Engineer: The target is an acyl-CoA thioesterase from Campylobacter, with this sequence: MNEYDESLQDIGLIDSAEIFQGLLNIPATINSTLCGGIVDMKPNYAKTTLMTSNEMVFDDEKLVHGGFIFGAAEWAAHVAINTLHSVTIGAKVNLYAPAKVGDMVEFEAHAYYEESKKREVKVIGTIKEIKIFEGTYQIVVLEEHIFRLQQRKMTSDESQQ

The starting design is an 88-residue minibinder: DDDEEVEILIELVRRAKRIAKRIARNLGGGDNEDLIDEFQQILFRIENRIKNVKNPDKRKPFEYFLQLLFAFLRVVRRRIDDDDDDDS

In silico complex, binder last:
């Protein structure tokens, strides 16, 4: 790897989630290089952007693997919720058009049912204003981390047996 | 040339990130206006110098980083404005 490429890689490794950490109620440890950076955030709303890269290729024609589009949209959904202990439990998605490495994908997320434990977030992904992705994410807001909740539930079930 | 401009841009982006982290640690605290002013001046320097990079492949990552840095500034200023506009 030449010096120029390594320098850009250093900038790319330090990322939007880290910069926004003081504004996020969700973990800032996500890899923004793979999941995108925050362009705007408000209650129940997020706008993010993903610069697609060679790490995301599906084939030697530079087709971006759809899983990276799904994952970046899911990050936008969580930013829109911006609530501790939120977990994605389901999604319905459509990929309308391909992305090629080098494309900039913009995600716009709108979160619904603010008063509910089970939330819905609608995410639209675009390249140069053209819709390529649409997703609806089901996100639950838990009182504690899901792994701690699972551990307590297993202990309770064992006591009943 | 492009290599020299890129090295200057890398350092400016690194400075902007360091200041952004300080602003984020001090949200709701006193003296952020000086940090926010310094941050904004660095972003203008980045924006102006990006124009000197002739190769679009070298320029594009910096345009992306600048977009994200301006987004941070916008969100932080909105939060401060919302706090000041409260009749509390």
């Amino acid at each position: 790897m030449n010096e120029y490429d390594e320098s850009l890689q250093d900038i790319g490794l330090i990322d939007s989630a880290e910069i926004f950490q003081g504004l996020l109620n969700i973990p800032a440890t996500i890899n923004s290089t793979l999941c995108g950076g925050i362009v705007d955030m408000k209650p129940n709303y997020a706008k993010t952007t993903l610069m697609t890269s060679n790490e995301m290729v599906f084939d030697d024609e530079k087709l971006v693997h759809g899983g990276f589009i799904f994952g970046a949209a899911e990050w936008a959904a969580h930013v829109a919720i911006n609530t501790l202990h939120s977990v994605t439990i389901g999604a319905k998605v459509n990929l309308y058009a391909p992305a090629k490495v080098g494309d900039m994908v913009e995600f716009e997320a709108h979160a619904y049912y603010e008063e509910s434990k089970k939330r819905e977030v609608k995410v639209i992904g675009t390249i140069k204003e053209i819709k390529i992705f649409e997703g609806t994410y089901q996100i639950v807001v838990l009182e504690e981390h899901i792994f701690r909740l699972q551990q307590r539930k297993m202990t309770s079930d064992e006591s009943q047996q | 040339d492009d290599d020299e401009e890129v090295e200057i841009l890398i350092e400016l982006v690194r400075r902007a990130k360091r200041i952004a982290k300080r602003i984020a640690r001090n949200l709701g605290g006193g003296d952020n206006e000086d940090l926010i002013d310094e941050f904004q001046q660095i972003l203008f320097r980045i924006e102006n110098r990006i124009k000197n990079v002739k190769n679009p492949d070298k320029r594009k990552p910096f345009e992306y980083f600048l977009q994200l840095l301006f987004a941070f500034l916008r969100v932080v200023r909105r939060r401060i404005d919302d706090d000041d506009d409260d009749d509390s």

How does it sit on the target?

Analyst: The structures and binding effects here are all computed, not measured, and could be mistaken. The binder's third helix supplies most of the interface. Its Tyr64, Arg74 and Arg78 hydrogen-bond to the target's backbone, while its Phe72 and Val75 cover a hydrophobic patch formed by target Ile19, Phe20 and Leu23. The first helix lies alongside, touching target Ile11, Glu18, Ile19 and Leu23.

Engineer: That design is our first template. Binder Val6 has no steady contact with the target. Does Val6Pro make the association less stable?

Analyst: No, predicted stability is about the same, so the template stays. Proline finds no lasting contact either. It usually disrupts helices, but is probably tolerated this close to the start of one.

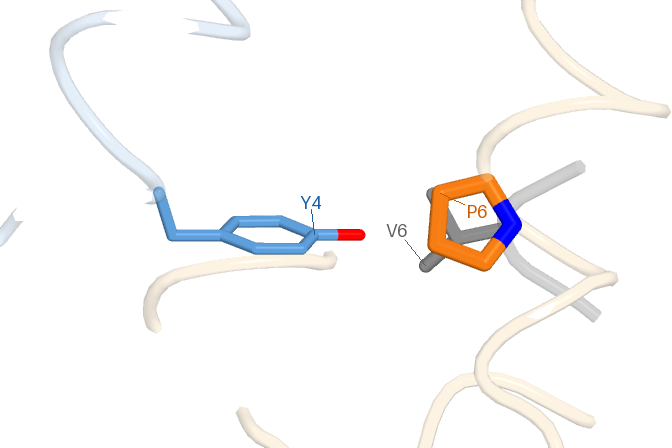
Val6Pro is shown near target Tyr4, with the old side chain in gray, the new one in orange and the target in blue. Each close-up shows one of several predicted models, with close polar atoms joined by dashes; only those that persist from model to model count as bonds in the text.

Engineer: Binder Ala71 rests on target Val39, and binder Arg79 grazes target Leu23. Is Ala71Phe with Arg79Met worth it?

Analyst: Probably not; binding is predicted to fall sharply, and neither is kept. The new ring reaches target Phe20 and the strand from Ile38 to Met41, and the methionine settles against target Leu23. Despite some gains elsewhere, binder Tyr64 loses its hydrogen bond to target Thr49, and binder Arg78 its salt bridge to target Asp40. The ring may wedge the helix out of position, though the two mutations' effects cannot be separated.

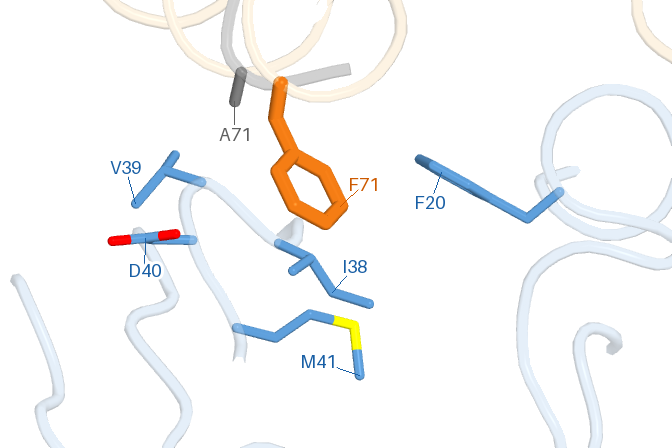
Ala71Phe is shown with target Phe20, Ile38, Val39, Asp40 and Met41.

Engineer: Binder Tyr64 hydrogen-bonds to the backbone of target Gly37 and Thr49, and lies against target Thr49, Met51 and Met104. If we introduce Tyr64Ile, should we expect an improvement?

Analyst: No, expect a decline, so tyrosine stays. Isoleucine only brushes target Met51. It has no hydroxyl and less reach, which probably explains the cost: both hydrogen bonds and most of the packing disappear.

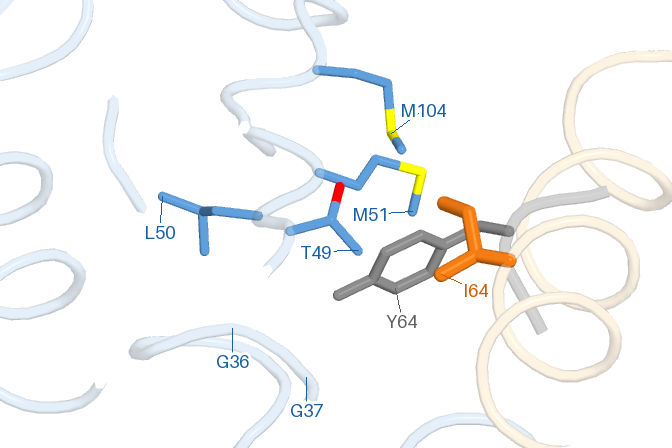
Tyr64Ile is shown among target Gly37, Thr49, Met51 and Met104.

Engineer: On the binder's first helix, Ala20 just reaches target Ile19. What consequence does Ala20Tyr have for binding?

Analyst: Predicted binding becomes weaker, and the template keeps alanine. Tyrosine makes fuller contact with target Ile19, so the contacts don't explain the decline.

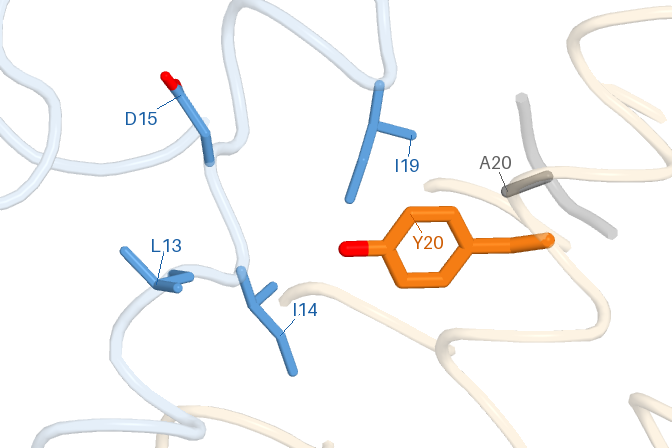
Ala20Tyr is shown beside target Leu13, Ile14, Asp15 and Ile19.

Engineer: Binder Leu68 sits against target Gly37, a helical turn from binder Ala71 on target Val39. What are Leu68Arg and Ala71Leu together likely to do to binding?

Analyst: Likely diminish it greatly, so both are dropped. The prediction gives no reliable placement for the binder, leaving no new contacts to read. Burying a charge against the target's strand could be costly, as could crowding it. Both rounds that enlarge binder Ala71 fare badly, which suggests limited room, but each includes a second mutation.

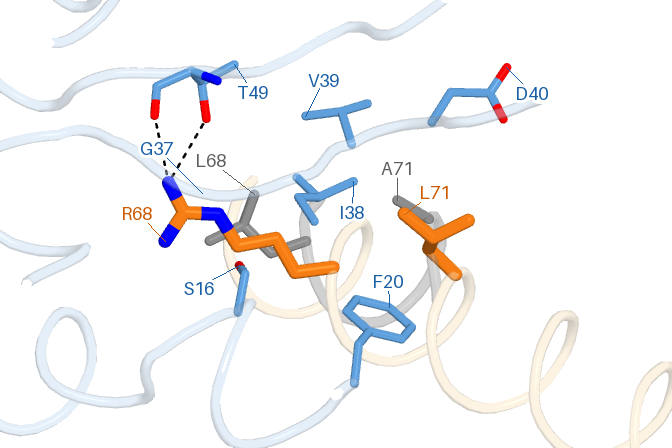
Leu68Arg and Ala71Leu are shown with target Phe20, Gly37, Ile38, Val39 and Thr49.

Engineer: Binder Asp3 has no regular partner, while Pro61, early in the binder's third helix, touches target Leu8. Do Asp3Lys and Pro61Lys make the association less stable?

Analyst: No, the modelled association becomes more stable, and both enter the template. The new contacts are light: binder Lys3 with target Tyr4, and binder Lys61 with target Ile11 and Met51. Positive charge may suit the target's acidic N-terminal stretch, and removing proline may help the helix. Neither mutation can take the credit alone.

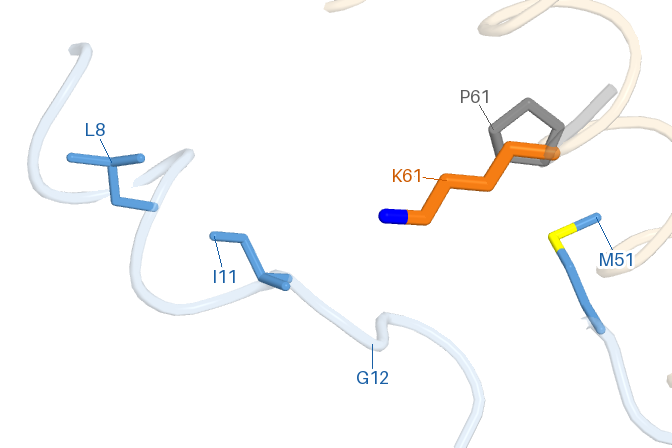
Pro61Lys is shown near target Leu8, Ile11, Gly12 and Met51.

Engineer: Ala24, in the binder's first helix, skims target Ile19 and Gly22. Is Ala24Asn worth making?

Analyst: Probably, yes. A gain in binding is predicted, and it carries forward. Asparagine hydrogen-bonds to the backbone of both target residues and nestles against the glycine. Glycine leaves the backbone accessible, which probably suits a short amide. Packing along the first helix also adjusts, with binder Lys17 meeting target Ile14 but giving up a salt bridge to target Glu18.

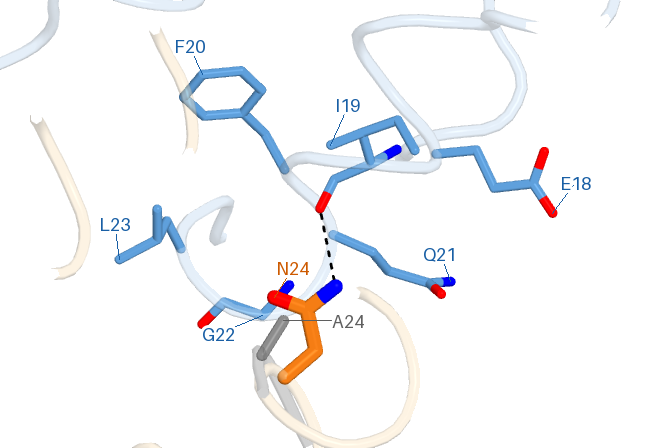
Ala24Asn is shown along the target stretch from Glu18 to Leu23.

Engineer: Phe65, in the binder's third helix, now leans on Ile11 and Ile14 in a target loop. If we introduce Phe65Asn, should the binder improve?

Analyst: Yes, improvement is expected, and the template takes it. Asparagine hydrogen-bonds to the backbone of target Gly12 and Ile14 and fits against target Leu13 and Ile14. Binder Lys61 and Tyr64 gain contact with that leucine as binder Ile10 and Lys17 lose it. The likely advantage is that an amide can satisfy the loop's exposed backbone, which a phenyl ring cannot.

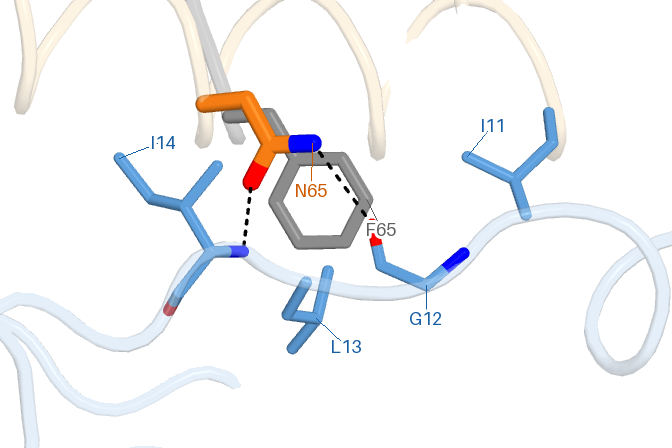
Phe65Asn is shown with target Ile11, Gly12, Leu13 and Ile14.

Engineer: In this template, binder Val6 does contact target Ile11. What consequence does Val6Ile have?

Analyst: Essentially none; computed binding is unchanged, and valine stays. Isoleucine touches the same target residue, so its extra carbon appears to add little.

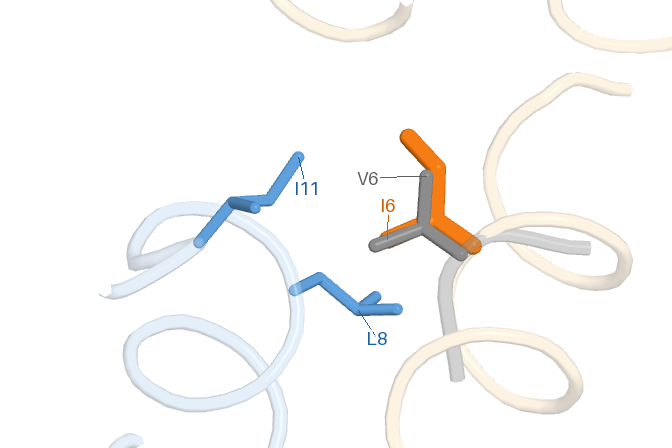
Val6Ile is shown beside target Leu8 and Ile11.

Engineer: Binder Arg74 donates a hydrogen bond to the backbone of target Val39. What's Arg74Lys likely to do to binding?

Analyst: Likely nothing, so arginine remains. Lysine preserves that bond and adds packing and a salt bridge with target Asp40. Surface charges must shed water to pair up, which may cancel the benefit.

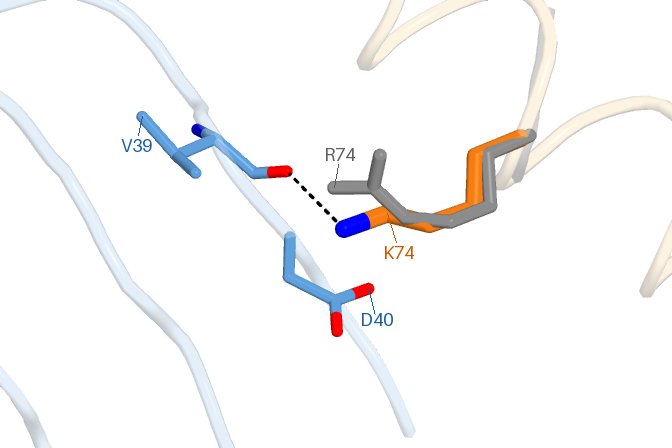
Arg74Lys is shown with target Val39 and Asp40.

Engineer: Val76, on the binder's third helix, makes glancing contact with target Leu23. Does Val76Asp make the association less stable?

Analyst: Yes, it is predicted to become less stable, and valine is retained. Aspartate makes the same faint contact, so contacts alone don't account for this. A carboxylate may be poorly suited to the rim of a hydrophobic patch.

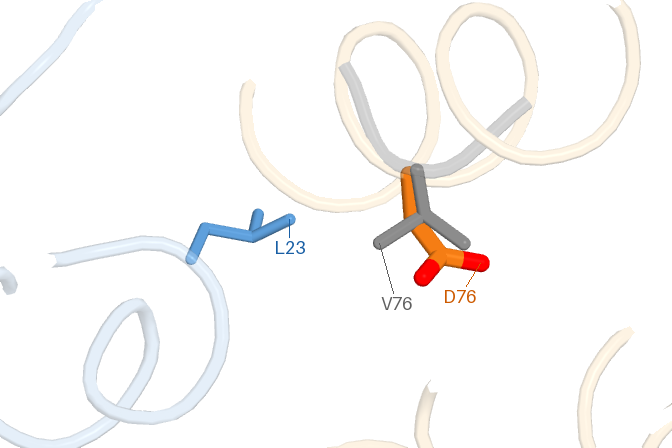
Val76Asp is shown next to target Leu23.

Engineer: Binder Phe72 covers target Ile19, Phe20 and Leu23, and binder Val75 meets target Phe20, Leu23 and Met41. Are Phe72Ile and Val75Met worth making together?

Analyst: Probably not; a large fall in binding is predicted, and the template is unchanged. Isoleucine holds on to target Ile19 and Phe20, and methionine only to Phe20. The binder shifts, its Asn24 loses the hydrogen bond to target Gly22, and its Val6 and Lys17 lose packing. Both replacements are hydrophobic, so shape seems to matter here, although either could be responsible.

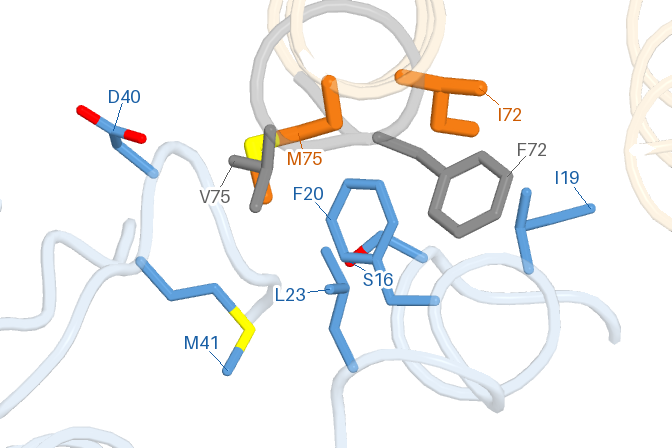
Phe72Ile and Val75Met are shown against target Ile19, Phe20, Leu23 and Met41.

Engineer: Asp85 lies in the binder's tail, without a consistent target contact. Should we expect Asp85Glu to improve things?

Analyst: No, expect no meaningful change, and aspartate stays. Glutamate carries the same charge and also fails to engage the target, which is presumably why.

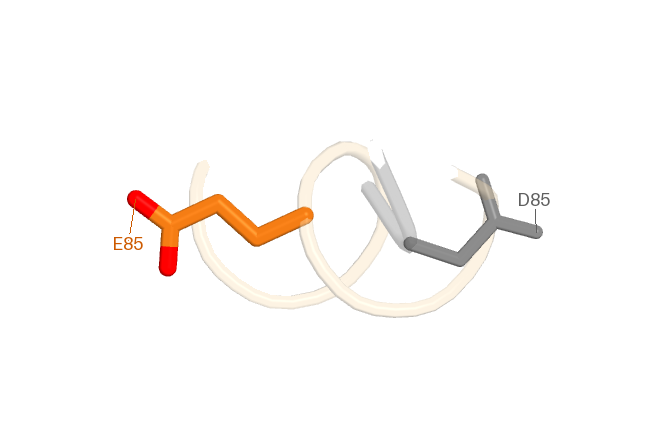
Asp85Glu is shown with no target residue close enough to draw.

Engineer: Arg59, near the start of the binder's third helix, also lacks a steady partner on the target. What consequence does Arg59Lys have?

Analyst: None to speak of; predicted binding holds level, and arginine is kept. Lysine finds no partner either, so this looks like an exchange of like charges outside the interface.

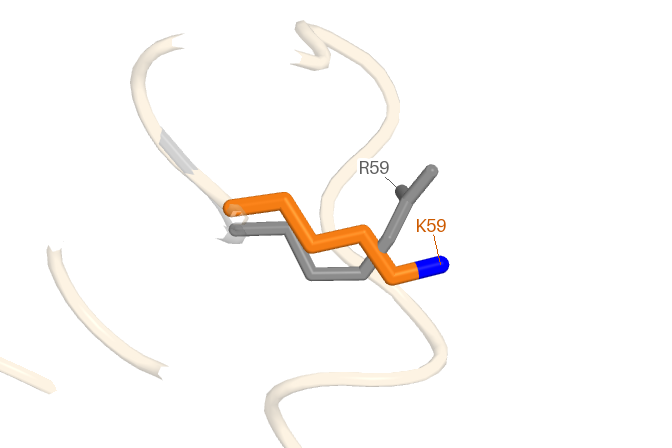
Arg59Lys is shown with no target residue within drawing range.

Engineer: Binder Gln67 lightly touches Val39 and Thr49 on the target's strands. What's Gln67Leu likely to do to binding?

Analyst: Likely nothing, and it is not adopted. Leucine grazes those residues and target Met104, probably burying too little surface to matter.

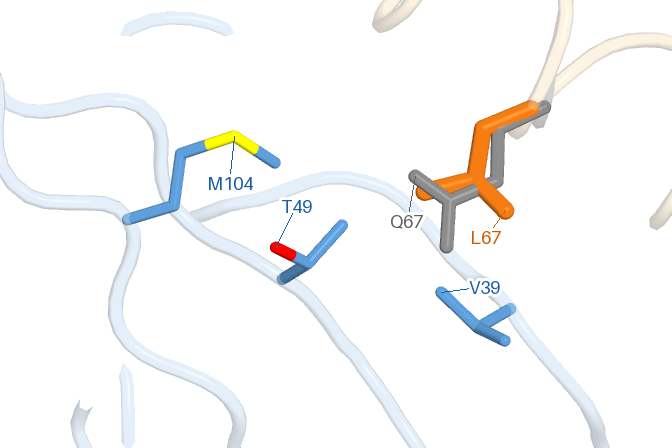
Gln67Leu is shown near target Val39, Thr49 and Met104.

Engineer: Asn52, in the binder's second helix, makes no stable target contact. Binder Lys60 lies across target Met51 and Met104 and hydrogen-bonds to the backbone of target Gly102. Do Asn52Lys and Lys60Val make the association less stable?

Analyst: No, computed stability is about the same, and neither is carried forward. The new lysine doesn't engage the target, while valine loses the hydrogen bond and only skims the methionines. Those contacts may be dispensable, unless one mutation offsets the other.

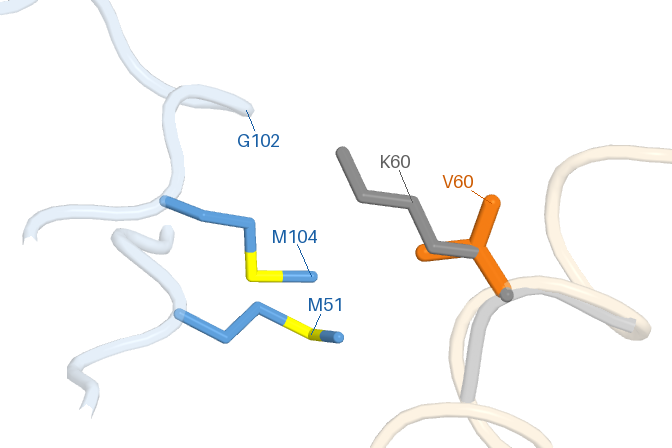
Lys60Val is shown with target Met51, Gly102 and Met104.

Engineer: Which design comes out best overall?

Analyst: The template carrying Asp3Lys, Ala24Asn, Pro61Lys and Phe65Asn. It is predicted to bind far better than the starting design, with a confidently modelled interface. Its sequence is: DDKEEVEILIELVRRAKRIAKRINRNLGGGDNEDLIDEFQQILFRIENRIKNVKNPDKRKKFEYNLQLLFAFLRVVRRRIDDDDDDDS

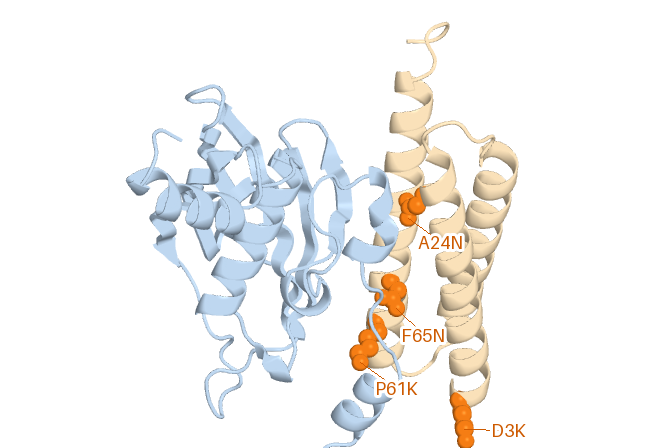
The final complex is shown with the target in pale blue, the binder in pale orange and the side chains that differ from the start as orange spheres.

Engineer: So what does this target want from a binder?

Analyst: The predictions favor side chains that hydrogen-bond to the target's backbone around a closely fitted hydrophobic center. On the binder, that means asparagine at 24 for the target helix, asparagine at 65 for the target loop, and tyrosine at 64 for the target strands. They also favor keeping binder Phe72 and Val75 together over target Phe20 and Leu23, and binder Leu68 and a small Ala71 against target Gly37 and Val39, though that evidence comes from paired mutations.

Toward the edges, lysines at binder positions 3 and 61 help as a pair, either arginine or lysine serves at 74, and binder Arg78 pairs with target Asp40. The predictions argue against tyrosine at binder position 20, aspartate at 76 and, less certainly, bulk at 71 or charge at 68. Extra packing alone is a poor guide here: both single mutations that improve predicted binding give the target's backbone a new hydrogen-bonding partner.